# Side-chain preferences of a minibinder against a halobacterial cytidylate kinase

The target is a cytidylate kinase from Halobacteria, an enzyme that phosphorylates cytidine monophosphate. The site is a largely helical patch formed by two stretches that lie far apart in the chain, and the design is a 63-residue minibinder. All structures and changes in binding described here come from computation, not experiment.

Target sequence, possibly a single domain of the protein: MATPPLITLSGPPAAGTTTCSELLSMAFGYEVVNGGDIFRDLAAERNLSVAEFTAVAESDPDIDRELDRRLEAAIDAHLTGEREPTGEGLVVESRLSGWHADGRATLSVWLDAPLEVRADRLEDRDETPAELRERERSDADRYREYYDIDIDDLSPYDLVINTGTLSADATFQAVKTAIDDVTGVEHTYREL

Starting binder sequence: EEYVDIDGVKIPREDLDKLKKAGATESDLKQFVSFAKKKGGMSEEDYKLAFKFFIERIRERNQ

Structure prediction before any mutation:
């Protein structure tokens, strides 16, 4: 049987990826796998609440690596057919999923928004734009150190959308249009 | 009533009626309720968008 669609959905904090992934689930019947789900699974495996596990993760960098490894493994298992999604396809929502998919996803999407817009969106409003920039720089340093990934290099993505300009509905409609095109025309990509 | 309480989630009766008219199965309704429940009270805007695309999928599946 043909492998069900794999969509990767990535972006910096508060770029709108969670809303978009939820809409993909409702509109297409896709299963969503994200870092938060895996984080909760890891907490449960250790019989810890999410709050307790967050404290553990702050002092143990191996937990971030394990989370990334599980997201990468979910991508690889889907692509090999070792994992069947619980729906009509799979969305992996994570910062690194487009890089991990490495051109093998049905579609890789990056959602972005201006730093100040994203700072305003964050639930924790005590973080200034400068503080958010520093946290994101720290994250970027980790991705380069751990994986030799430049997270600012957007070349892996088929579609890049500015959600500071587009509404959630408009953003999703653009993504949906791209998915409909690539899944409805499986031979068009190889036109002579 | 204006709302129906399903597993602790308040769903507008009008929306349930629209889903049933569109041909939503019990499995479809459970999926939607499960989604709403996991969000712990989604924003009104997010609910409207989720409902829009969910009912569109059901309508397309049935025709």
């Amino acid at each position: 049987m043909a492998t069900p669609p794999l969509i990767t959905l990535s972006g910096p904090p508060a770029a709108g990826t969670t809303t978009c992934s939820e809409l993909l689930s409702m509109a297409f019947g896709y299963e969503v796998v994200n870092g938060g789900d895996i984080f909760r699974d890891l907490a449960a495996e250790r019989n810890l609440s999410v709050a307790e596990f967050t404290a553990v993760a702050e002092s143990d960098p191996d937990i971030d690596r394990e989370l990334d490894r599980r997201l990468e493994a979910a991508i690889d298992a889907h692509l090999t057919g070792e994992r069947e999604p619980t729906g009509e396809g799979l969305v992996v929502e994570s910062r690194l999923s487009g890089w991990h998919a490495d051109g093998r996803a049905t579609l890789s999407v990056w959602l972005d928004a201006p730093l100040e817009v994203r700072a305003d969106r964050l639930e924790d409003r005590d973080e200034t734009p400068a503080e958010l920039r520093e946290r994101e720089r720290s994250d970027a340093d980790r991705y380069r150190e751990y994986y030799d990934i430049d997270i600012d290099d957007l070349s892996p993505y088929d579609l890049v959308i500015n959600t500071g300009t587009l509404s959630a509905d408009a953003t999703f409609q653009a993504v949906k249009t791209a998915i409909d095109d690539v899944t409805g025309v499986e031979h068009t990509y190889r036109e002579l | 009533e204006e709302y129906v309480d399903i597993d602790g989630v308040k769903i507008p009766r009008e929306d349930l009626d629209k889903l049933k008219k569109a041909g939503a199965t019990e499995s479809d309704l459970k999926q939607f309720v499960s989604f709403a429940k996991k969000k712990g009270g989604m924003s009104e805007e997010d609910y409207k968008l989720a409902f829009k695309f969910f009912i569109e999928r059901i309508r397309e599946r049935n025709q």

In the starting model, the binder's Gln31, Phe35 and Phe54 surround the target's Met26, while Phe35 and Lys39 meet the target's Glu22. Leu49, Lys52, Phe53 and Arg57, all in the binder's third helix, reach the neighbouring surface. Each candidate carries one or more binder mutations, made on the running best and compared with it.

## The third helix

In the Arg57→Thr variant, predicted recognition of the target is far poorer. The arginine donates a hydrogen bond to the backbone of the target's Met26 and lies against Ala27 and Phe28, whereas the threonine candidate cannot be placed reliably on the target. Threonine is probably too short to reach the same backbone, and its branching is less suited to a helix. The starting design remains the running best.

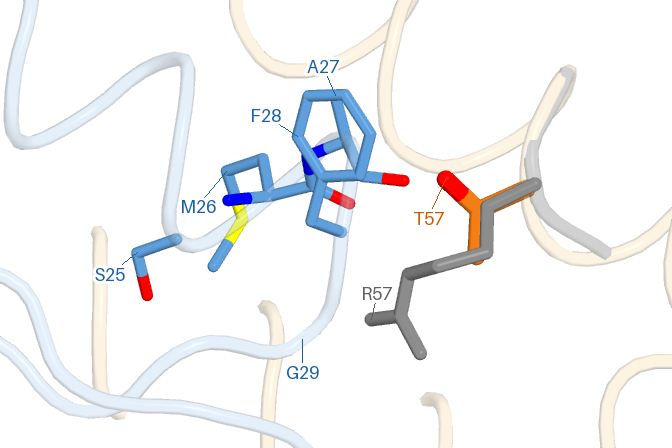
Arg57→Thr overlaid on the earlier pose near target residues Ser25 to Gly29, with the old side chain in gray, the new one in orange and the target's residues in blue. Throughout, dashed lines are the polar contacts of just the one model drawn; only those that persist from model to model count as bonds in the text.

The Leu49→Glu form of the binder is predicted to grip the target less tightly. Leucine rests against the target's Leu23 and Asp169, and with glutamate the model finds no dependable binding arrangement. A carboxylate here would plausibly be a poor neighbour for both, since one is nonpolar and the other is also negatively charged. Leucine is retained.

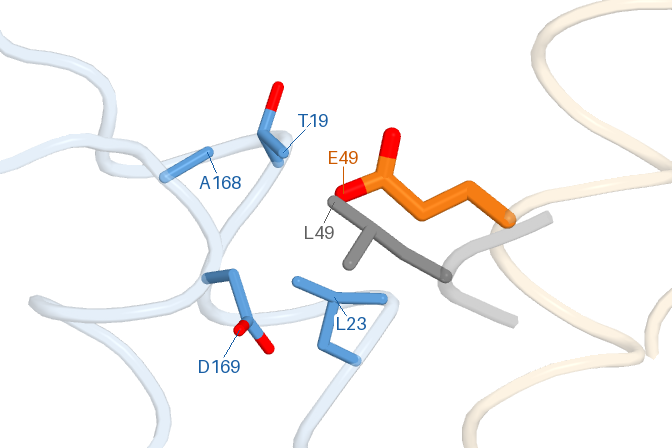
Leu49→Glu beside the target's Thr19, Leu23, Ala168 and Asp169.

It seems from the prediction that the Ala50→Trp variant binds about as strongly as the running best. Alanine only grazes the target's Leu23 and Met26, while tryptophan settles against both. The binder's Phe32 also reaches Met26, and its Glu60 forms a salt bridge with the target's Lys176. There is evidently room for a large ring, but the added contacts bring no net benefit and the mutation is not kept.

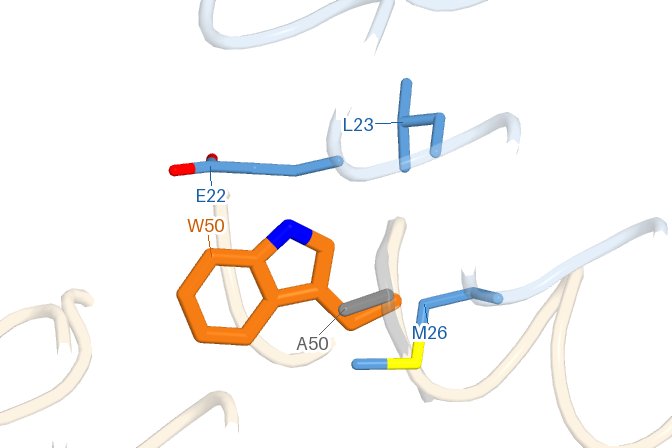
Ala50→Trp with the target's Glu22, Leu23 and Met26.

The modelled interface after Phe53→Leu is plausibly much more stable. Phenylalanine touches the target's Ala27, Phe172 and Gln173. Leucine keeps Ala27 and Phe172 but exchanges the polar Gln173 for the nonpolar Leu23, and the binder's Asp46 comes to rest against the target's Thr19. The smaller, branched side chain may fit this hydrophobic surface better than a flat ring and let the helix seat more closely. This candidate becomes the running best.

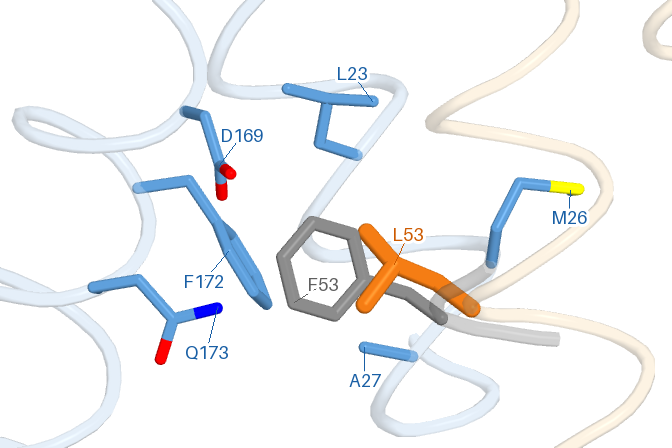
Phe53→Leu among the target's Leu23, Met26, Ala27, Asp169, Phe172 and Gln173.

With Asp46→Asn + Ala50→Leu + Phe54→Met, computed recognition of the target is far poorer. The original residues lie by the target's Thr19, Leu23 and Met26, but the variant has no trustworthy pose from which to read new contacts. Bulk at position 50 is an insufficient explanation, because tryptophan is tolerated there on the starting design. The loss cannot be assigned to any one mutation, and all three are discarded.

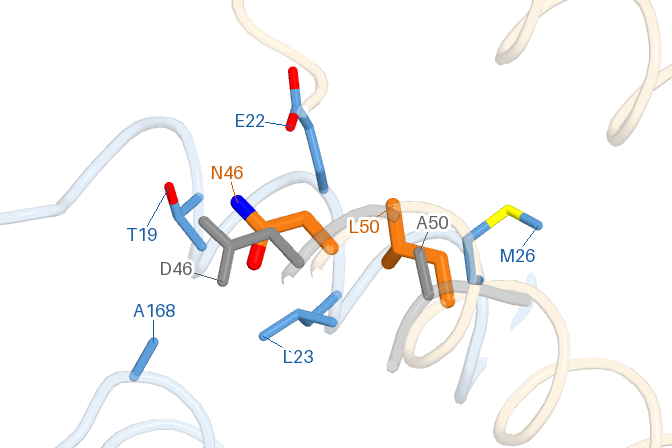
Ala50→Leu and Asp46→Asn near the target's Thr19, Glu22, Leu23, Met26 and Ala168.

## The binder's scaffold and the loop beside Glu22

The Phe51→Leu form is expected to grip the target more tightly. Although position 51 belongs to the third helix, neither residue makes lasting contact with the target. The only new contact lies elsewhere, between the binder's Met42 and the target's Thr19. The effect is therefore probably indirect, perhaps an adjustment in the binder's own packing. Leu51 is carried forward in the new running best.

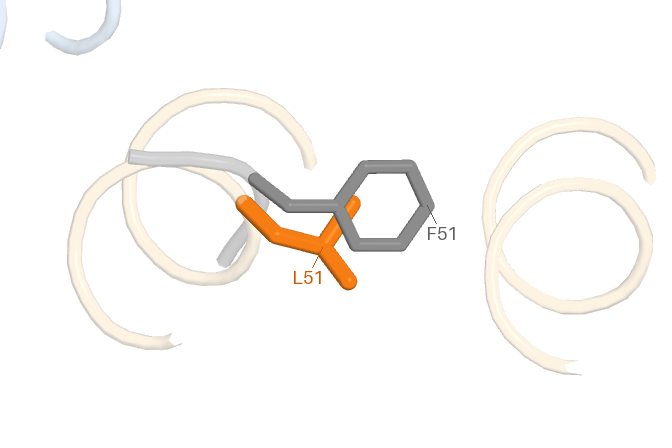
Phe51→Leu, with no target residue near enough to be drawn.

The Lys10→Gln variant appears, in the model, to bind about as strongly as the running best. Position 10 sits in the binder's second strand, and neither side chain engages the target. Removing a charge away from the interface seems to matter little here, and lysine stays.

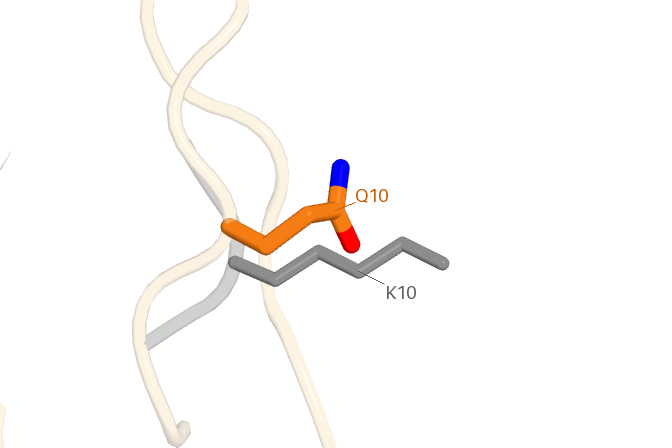
Lys10→Gln, with no target residue within drawing distance.

After Arg13→Lys + Lys39→His + Tyr47→Lys, the predicted interface is plausibly as stable as before. These positions lie in the first helix, a loop and the third helix, respectively, and none holds a persistent target contact before or after. Lys39 has by this stage lost its starting salt bridge to the target's Glu22. The binder's Met42 leaves Thr19 without evident cost, and the running best is unchanged.

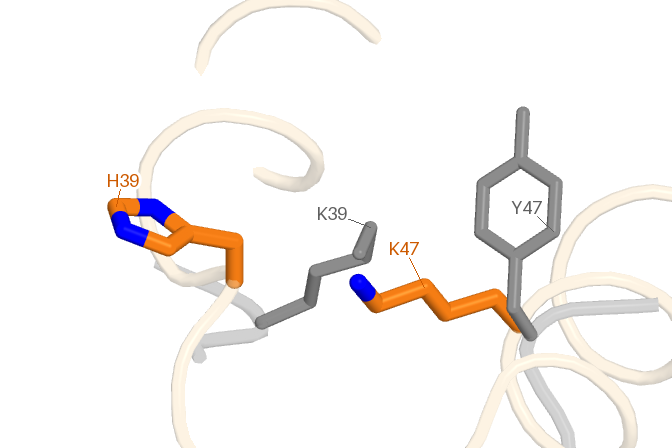
Lys39→His and Tyr47→Lys, with no target residue close enough to appear.

In the Lys39→His + Gly40→Pro + Phe54→Leu variant, predicted recognition of the target is better. His39 now lies against the target's Glu22 and hydrogen bonds to it, while Pro40, like the glycine before it, stays clear of the target. Leu54 preserves the contact with Met26, which the binder's Arg57 now also leans against.

Histidine makes no such bond in the preceding candidate, so its setting appears to matter. Proline may restrict the loop and orient the imidazole, or Leu54 may alter how the binder sits, but these contributions are not separated. All three mutations enter the running best.

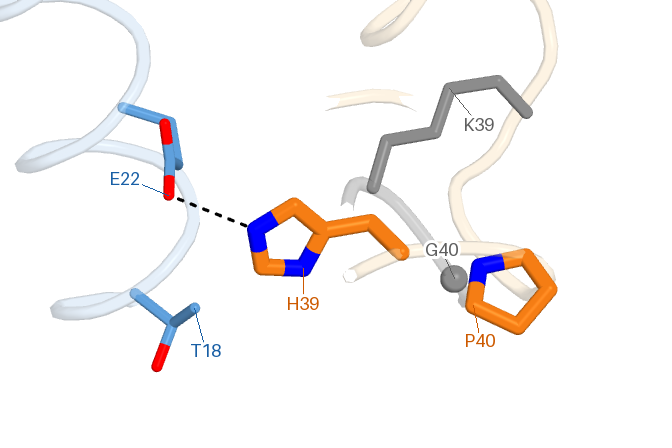
Lys39→His and Gly40→Pro near the target's Thr18 and Glu22.

The Ile11→Val + Arg13→Lys + Leu16→Phe form is computed to grip the target less tightly. These residues, in the second strand and first helix, have no stable target contacts in either version, yet Arg57 loses its packing against the target's Met26. Resizing two hydrophobic side chains may disturb the fold that supports the binding face, though the contacts do not establish a cause. The set is not adopted.

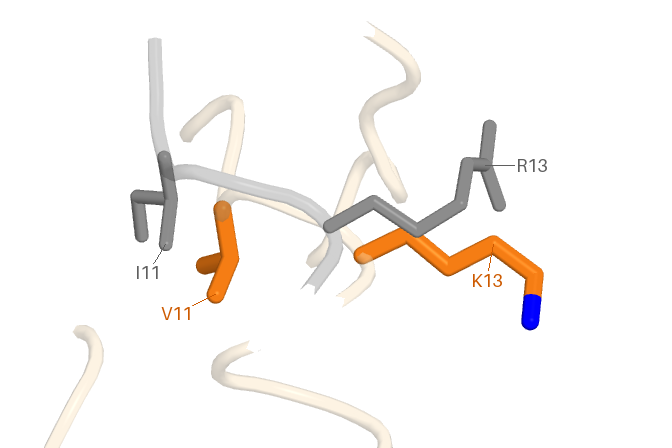
Ile11→Val and Arg13→Lys, with no target residue close enough to be shown.

## The surface around Leu23 and Met26

The prediction suggests that the Ser27→Ala + His39→Arg + Leu53→Thr variant binds much less strongly than the running best. The binder's position 27, in the second helix, remains away from the target. Arg39 hydrogen bonds to the target's Thr19 in place of Glu22, and the binder's Asp46 loses touch with Thr19. Thr53 retains Ala27 and Phe172 but contacts Met26 instead of Leu23. Either the redirected loop or a smaller, more polar residue on the hydrophobic surface could be responsible, and none of the mutations is kept.

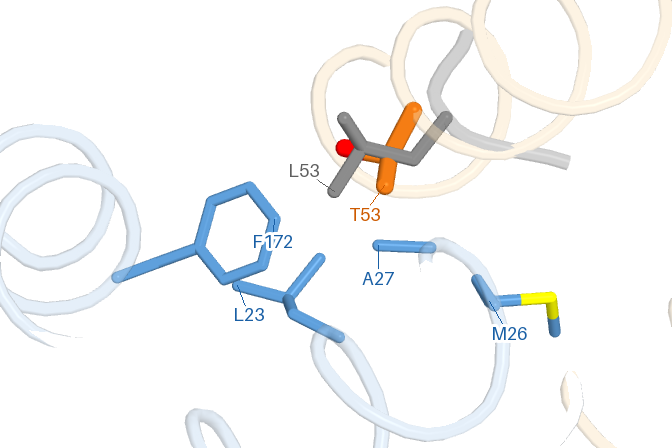
Leu53→Thr with the target's Leu23, Met26, Ala27 and Phe172.

The interface after Ala50→Gly is plausibly less stable in the model. Both residues merely brush the target's Leu23 and Met26, but His39 loses its hydrogen bond to Glu22 and Arg57 its packing against Met26. Glycine tends to destabilize helices, so a looser third helix could explain these distant effects. That reading also fits the tolerance for tryptophan. Alanine remains in place.

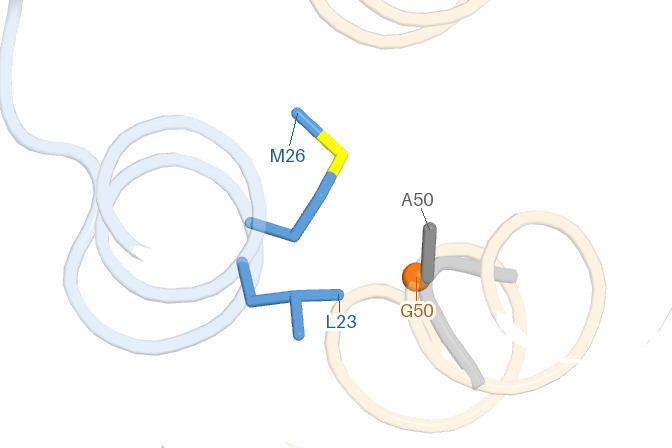
Ala50→Gly beside the target's Leu23 and Met26.

For Phe35→Met + Lys38→Gln + Leu49→Val, modelled recognition of the target is far poorer. Met35 still meets the target's Glu22 and Met26, and Val49 still meets Leu23 and Asp169, though smaller side chains may cover them less fully. Lys38, in the second helix, forms a salt bridge with Glu22, which neutral glutamine scarcely reaches. His39 gains contact with Thr18, while Arg57 no longer rests against Met26. The lost charge pair and thinner packing may both contribute, and the running best stands.

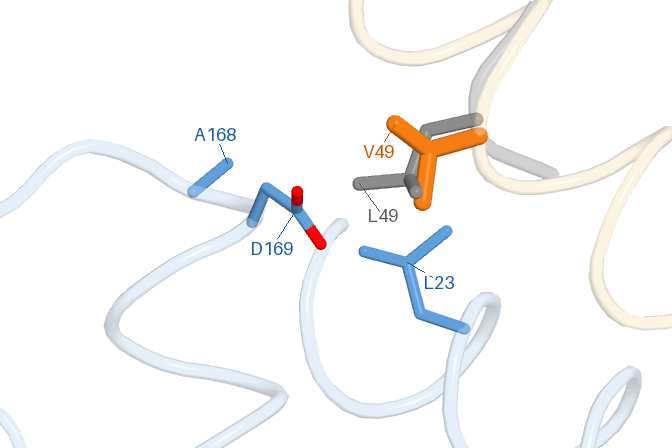
Leu49→Val near the target's Leu23, Ala168 and Asp169.

The Gln31→Leu + Leu49→Val + Ala50→Val form is predicted to grip the target much less tightly. Gln31 lies against the target's Met26 and hydrogen bonds to both the backbone and side chain of Ser25, bonds that a leucine side chain cannot make. Adjacent valines by the target's Leu23 may also weaken the third helix. With no reliable pose for the variant, both explanations remain inferences, and the candidate is set aside.

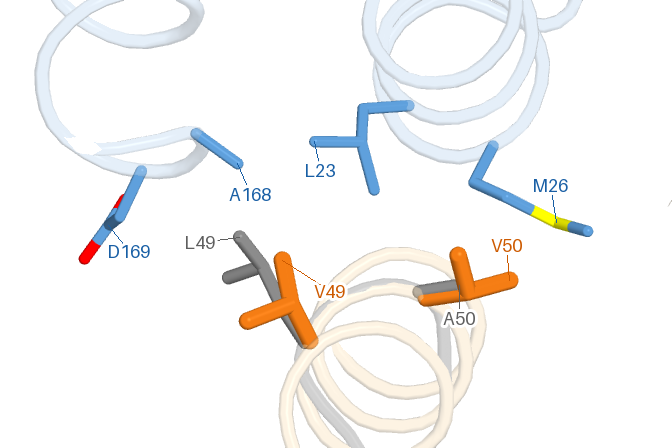
Leu49→Val and Ala50→Val overlaid on the earlier pose, with the target's Leu23, Met26, Ala168 and Asp169.

It seems that the Leu53→Arg + Leu54→Ala + Arg57→Phe variant has a far weaker predicted hold on the target than the running best. Its placement is uncertain, so only the former contacts offer guidance. Arg53 would bring charge to the target's nonpolar Leu23, Ala27 and Phe172, Ala54 would offer Met26 less cover, and Phe57 cannot supply arginine's hydrogen bond to the Met26 backbone. Their separate effects are unknown, and none is carried forward.

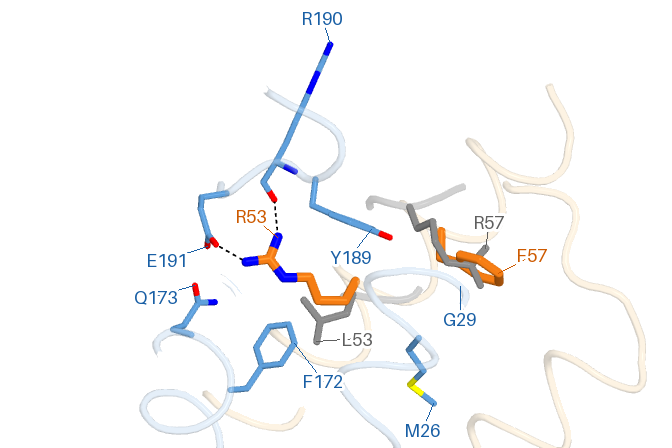
Arg57→Phe and Leu53→Arg with the target's Met26, Gly29, Phe172, Gln173, Tyr189, Arg190 and Glu191.

## The interface as a whole

The best design overall carries Lys39→His + Gly40→Pro + Phe51→Leu + Phe53→Leu + Phe54→Leu. It is predicted to bind far better than the starting design, and its interface is modelled with confidence.

Final binder sequence: EEYVDIDGVKIPREDLDKLKKAGATESDLKQFVSFAKKHPGMSEEDYKLALKLLIERIRERNQ

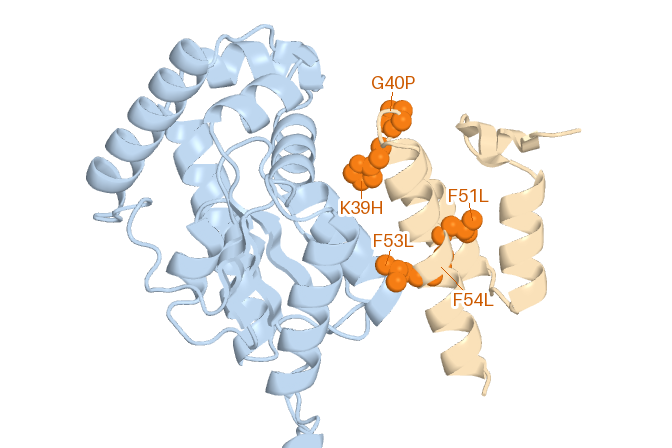
The whole final complex, with the target in pale blue, the binder in pale orange and the side chains that differ from the start as orange spheres.

The predictions favor a hydrophobic centre with polar anchors at its edges. The binder's Leu49 and Leu53 cover the target's Leu23, with Leu53 extending to Ala27 and Phe172, while Phe35 and Leu54 flank Met26. Leucine at 53 has the clearest support, and leucine at 51 appears to help indirectly. At the edges, the models favor a long hydrogen-bond donor, Arg57, for the Met26 backbone. They also retain Gln31 for Ser25, Asp46 by Thr19, and Lys38 and His39 for Glu22, the histidine accompanied by Pro40. These latter residues, like Phe35 and Leu54, are tested only in combinations.

The predictions argue against an acid at 49, threonine at 57 and glycine at 50, and find no advantage in tryptophan at 50. More tentatively, they disfavor valine at 49, polar or charged residues at 53, and removal of the side chains that pair with the target's Glu22 and Ser25.